How do you grip a surface made largely of methionine? This site on a DUF2059 domain-containing protein from Gammaproteobacteria is built from helices lined with those flexible, greasy side chains, with aromatic and polar groups scattered among them. A minibinder has to find a definite fit against a surface that can take many shapes.

The target sequence: MRKAAAIALGLLLAVNVHAQDSKQESVEALLEASDADAMVDTLYSQMNQMIEGMGRQLGIKPDEQPMFDAYMNNVFTTMKEDMSWAKMKGPMIEIYSKHYSEEEVQDMLAFYQSKSGQSMVAKMPAVMADSMQVSQQLLQAFLPKVQVMAQELQVQLQNHRTKQ

The starting binder, 67 residues forming two helices: SAAIALALASAMFRVMTRPVLEILRAQEERNGGGETEEERRERRRRAREFLLQFAPVMLSAVALYSV

All structures and outcomes here were computed, and none was confirmed by experiment. Each mutant was made from the best design so far, called the template, and compared with it.

R46G removed an arginine in the binder's second helix that rested against target Q57. Its predicted binding outlook was likely neutral, and the template stayed. Glycine only grazed target Q57 and L58, while binder R43 picked up contact with target L58. The arginine side chain at position 46 was apparently dispensable.

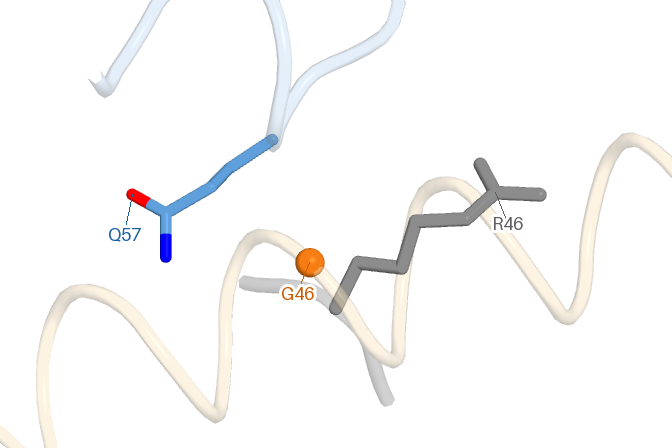
R46G beside target Q57, with the old side chain in gray, the new one in orange and the target in blue. Throughout, dashed lines are the polar contacts of just the one model drawn; the text follows the consensus of the predictions, so the two can differ.

Q53Y replaced a second-helix glutamine that hydrogen-bonded to target Q57. In terms of predicted binding, it made the binder far inferior to the template. The mutant could not be placed reliably on the target, so the cause is uncertain, though trading a polar partner for a bulky ring may have spoiled the fit.

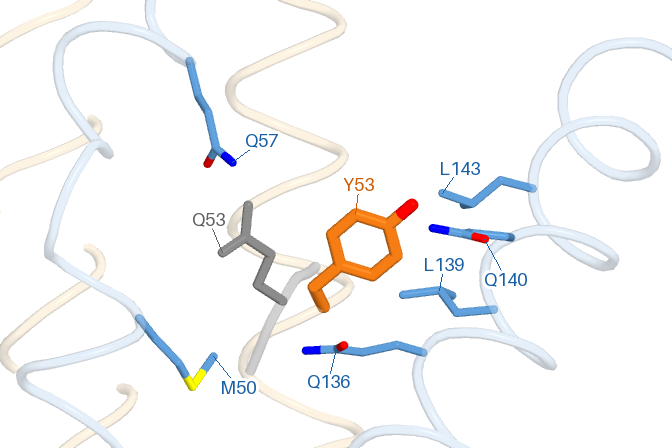
Q53Y with target M50, Q57, Q136, L139, Q140 and L143.

S1V+A11V+R46N+F54Y changed the binder's tip and both helices. S1 had brushed target M39 and Y96, while A11, R46 and F54 lay against target M83, Q57 and M50, respectively. The computed binding outcome, relative to the template, was a loss. No dependable arrangement emerged to explain it, and the blame cannot be assigned to any one edit.

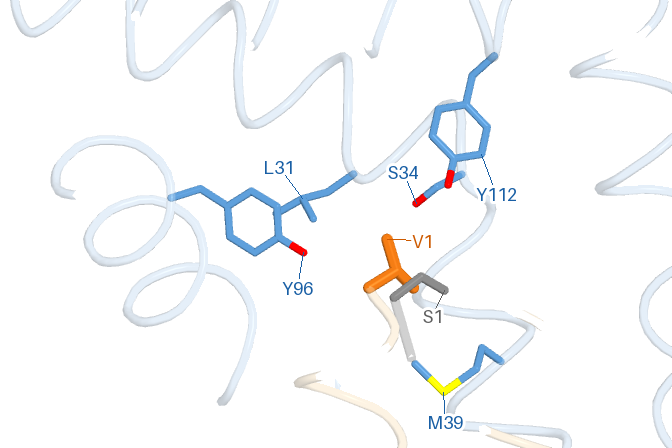
S1V with target L31, S34, M39, Y96 and Y112.

P19V replaced a proline within the first helix, where it met target Y71 and M72. This variant was predicted to bind far more strongly than the template, and it took over that role. Valine kept the same partners. Elsewhere, binder Q53 reached target M50, while binder V20 and I23 eased away from target M54 and I60. These small shifts hardly explain so large a gain. A likelier reason lies in the backbone: proline cannot donate a helical hydrogen bond, and valine restores it while keeping the position hydrophobic.

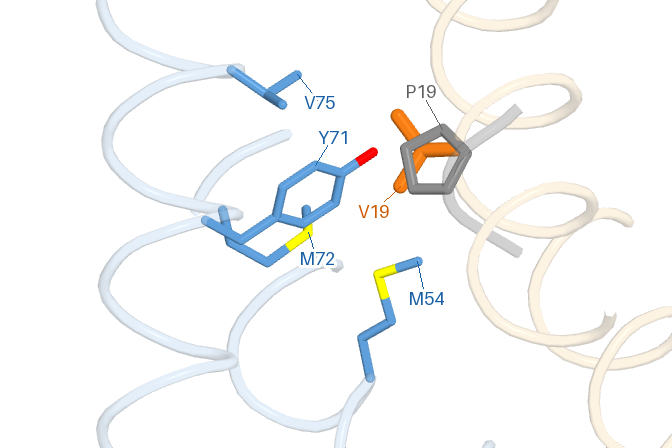
P19V with target M54, Y71, M72 and V75.

S60M lengthened a second-helix serine that nestled against target M128, S131 and M132 and hydrogen-bonded to the backbone of the latter two. The modelled binding outlook was likely negative. Methionine still touched target M128 and M132, but the hydrogen bonds were gone, and greasy contact presumably could not replace them.

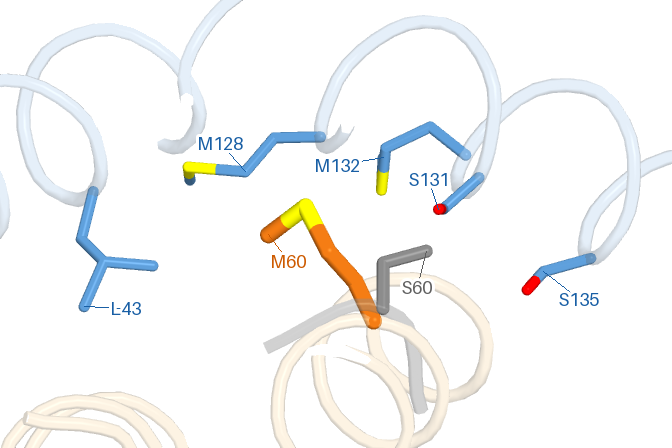
S60M with target L43, M128, S131, M132 and S135.

R46L+L59N+S60I+L64F reworked the second helix. R46 had engaged target Q57, L59 had touched target S135, S60 had made its backbone hydrogen bonds, and L64 had covered target M124, V127 and M128. For binding the target, the combination was predicted to be inferior to the template. L46 held target Q57 through a backbone hydrogen bond, but N59 scarcely reached target S135. I60 met target L43 and M128 without hydrogen bonding, and F64 retained only target M124. Losing the serine's bonds may have hurt again, although the other edits could have contributed.

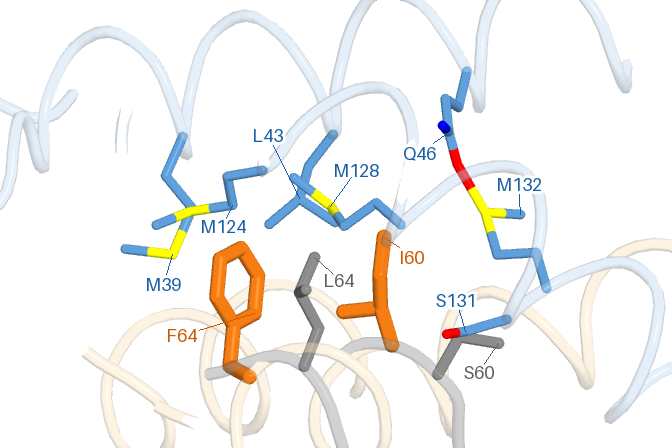
S60I and L64F with target residues including L43, M124, M128, S131 and M132.

L8P put proline in place of a first-helix leucine lying among target V40, L43 and Y44. Against the template, the expected result for binding was a loss. Proline touched target L43 and M88 but gave up V40 and Y44, and binder I4 slipped off target M92. A shorter reach and an interrupted helix probably both played a part.

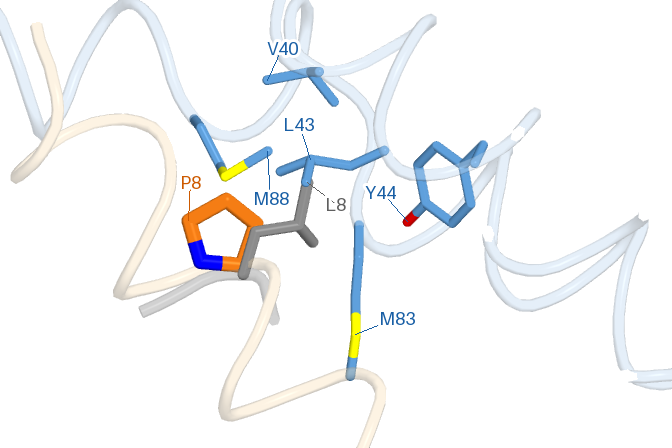
L8P with target V40, L43, Y44, M83 and M88.

L59I moved the branch point of a second-helix side chain resting on target S135. The variant was expected to bind on par with the template, which was retained. Isoleucine made the same contact, suggesting that this spot accepts either shape.

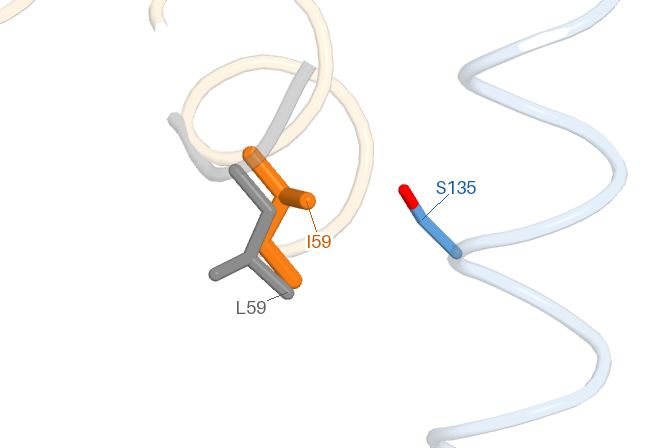
L59I beside target S135.

L8Y+M12Y+R30Y+F50L placed tyrosines along the first helix and removed a ring from the second. Between them, L8 and M12 had covered target V40, L43, Y44 and M47. R30 had formed a salt bridge with target E64, and F50 had leaned on target M54. In modelled binding, these edits left the binder far inferior to the template. Y8 kept target V40 but turned toward M83 and M88, hydrogen-bonding to the nearby backbone, and Y12 met target Y44, M47 and M79. Y30 found no lasting partner, while L50 kept target M54. Neither Y8 nor Y12 held target L43, and binder M16 lost target M47 and M72. The rings may have been too bulky for this face, but no edit was tested alone.

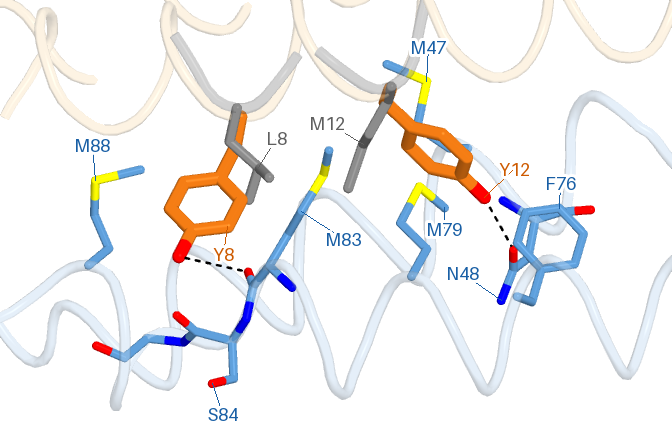
L8Y and M12Y with target residues including M47, M79, M83, S84, W85 and M88.

S60L exchanged the serine that hydrogen-bonded to the backbone of target S131 and M132 for leucine. The predicted binding outcome was a loss compared with the template. Leucine touched target S131 and S135 without those bonds, and binder L64 let go of target M124. As with methionine and isoleucine, a larger nonpolar group seemed a poor substitute for a small hydroxyl.

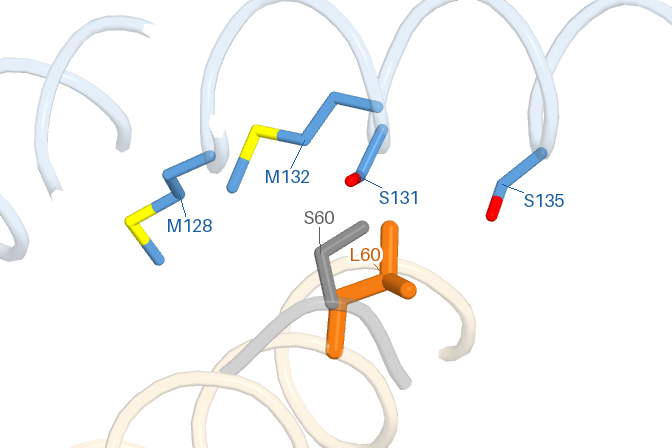
S60L with target M128, S131, M132 and S135.

V19W+S60M+Y65F+V67L altered that serine again, along with the valine facing target Y71 and M72. Near the binder's end, Y65 had contacted target M39 and M124, and V67 had contacted target F111 and M120. The variant was predicted to bind far more weakly than the template, and its position on the target was too uncertain to read contacts from. S60M had already been unfavorable alone, and tryptophan may have added crowding, but their shares are unknown.

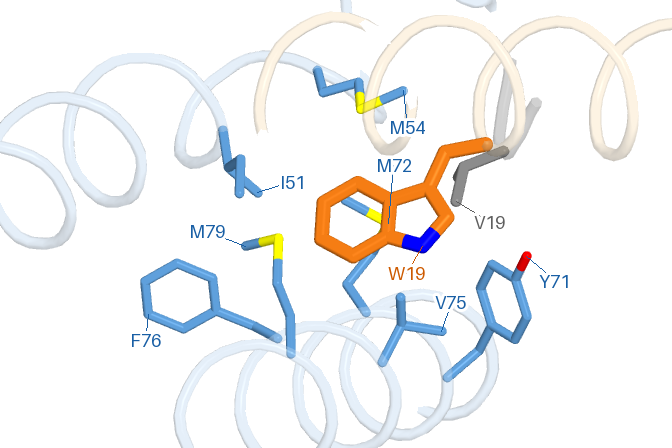
V19W with target residues including M54, Y71, M72 and V75.

V20A trimmed a first-helix valine that only skimmed target M54 and L58. Its computed binding outlook was likely negative. Alanine skimmed the same residues, while binder F50 gained target I51 and binder Q53 lost target M50. The contacts offer no clear explanation.

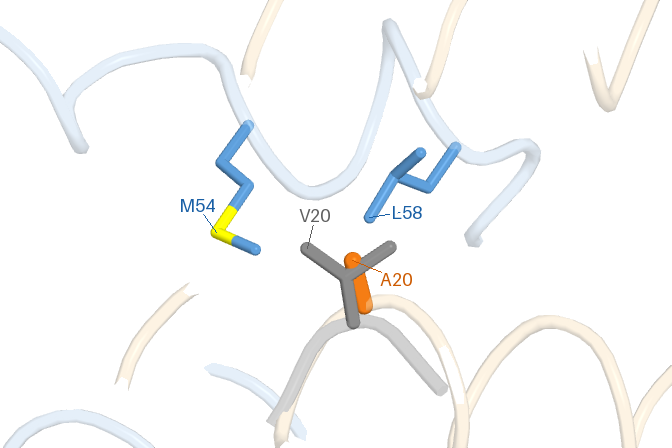
V20A with target M54 and L58.

F50W enlarged the second-helix ring that sat on target M54. In terms of predicted binding, it made the binder superior to the template, and it was carried forward with P19V. Tryptophan spread across target M50, I51, M54 and Q57 and hydrogen-bonded to the backbone of target M50. Binder L8 and F54 also gained target M88 and M47, respectively. The indole probably suits this patch because it offers both a broad face for methionines and an NH for a backbone carbonyl.

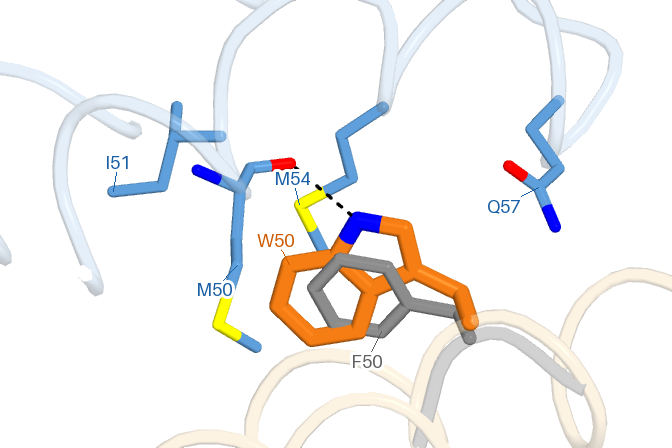
F50W with target M50, I51, M54 and Q57.

I23V+V57S+A61V+L64Q involved both helices. In the first, I23 had touched target L58, F68 and Y71. In the second, V57 and A61 had made only glancing contact around target M128, while L64 lay on target V127 and M128. The computed binding outcome was a gain, and this mutant became the template. V23 kept target L58 and F68. S57 hydrogen-bonded to target Q46 and touched target M50, V61 settled against target T42, L43 and Q46, and Q64 merely brushed target M124. Binder M58 also picked up target Q46 and M47. The second helix appeared to have shifted its grip toward the target's T42 to M50 stretch, a plausible benefit that belongs to the edits as a set.

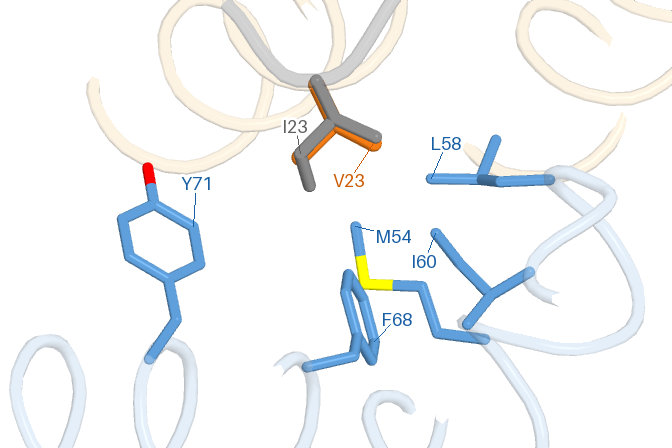
I23V with target M54, L58, I60, F68 and Y71.

R30A removed a first-helix arginine that by now hardly reached target E64. The variant's predicted binding was on par with the template, so the arginine stayed. Alanine had no stable contact with the target, which suggests that this template did not depend on a charge there.

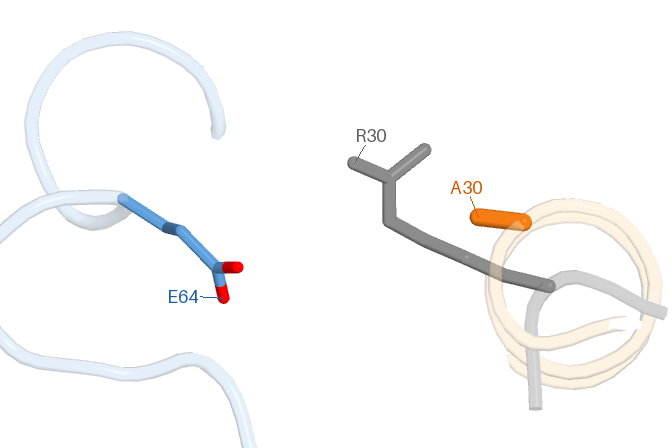
R30A beside target E64.

S1N+I4K+R30M+Q64S changed a first-helix isoleucine tucked against target M39, W85 and M92, together with some marginal positions. S1 had grazed target S34, M39 and Y96, while R30 and Q64 had grazed target E64 and M124. The predicted binding outlook was strongly negative, and no trustworthy placement was found. Putting a charged lysine into a hydrophobic cluster is the most plausible cause, though I4K was not tested separately.

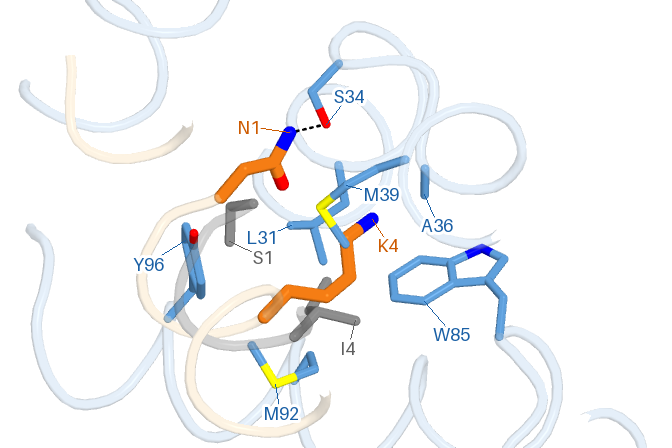
I4K and S1N with target residues including S34, M39, W85, M92 and Y96.

The best design overall was P19V+I23V+F50W+V57S+A61V+L64Q. It had a confidently modelled interface and was predicted to bind far better than the starting binder.

Its sequence: SAAIALALASAMFRVMTRVVLEVLRAQEERNGGGETEEERRERRRRAREWLLQFAPSMLSVVAQYSV

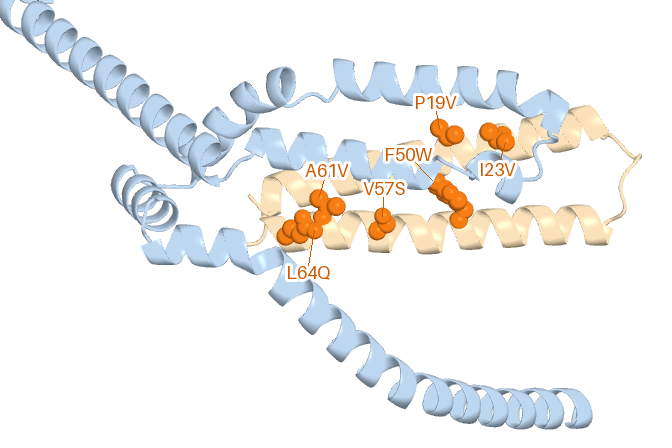
The final complex, with the target in pale blue, the binder in pale orange and the side chains that differ from the start as orange spheres.

For this target, the predictions favor an unbroken first helix with a stripe of aliphatic and methionine side chains. Binder I4, L8, M12 and M16 cover the methionine-rich surface around target M39, L43 and M47, and valines at 19 and 23 continue the stripe to target Y71 and F68. On the second helix, they favor tryptophan at 50, which combines broad packing with a hydrogen bond to the target backbone. Serine at 57 and valine at 61 fit around target Q46, although they were only tested as part of a group. Serine at 60 fared better than larger hydrophobic residues, but those comparisons came before the second helix changed partners, and it was not a main contact in the final design.

Binder positions 30, 46 and 59 each tolerated a substitution with little predicted effect. The predictions argue against proline at 8 or 19, tyrosine at 53 and trimming V20 to alanine. More tentatively, since the evidence comes from combined edits, they also discourage large aromatic rings at 8, 12 and 19 and a charge at 4.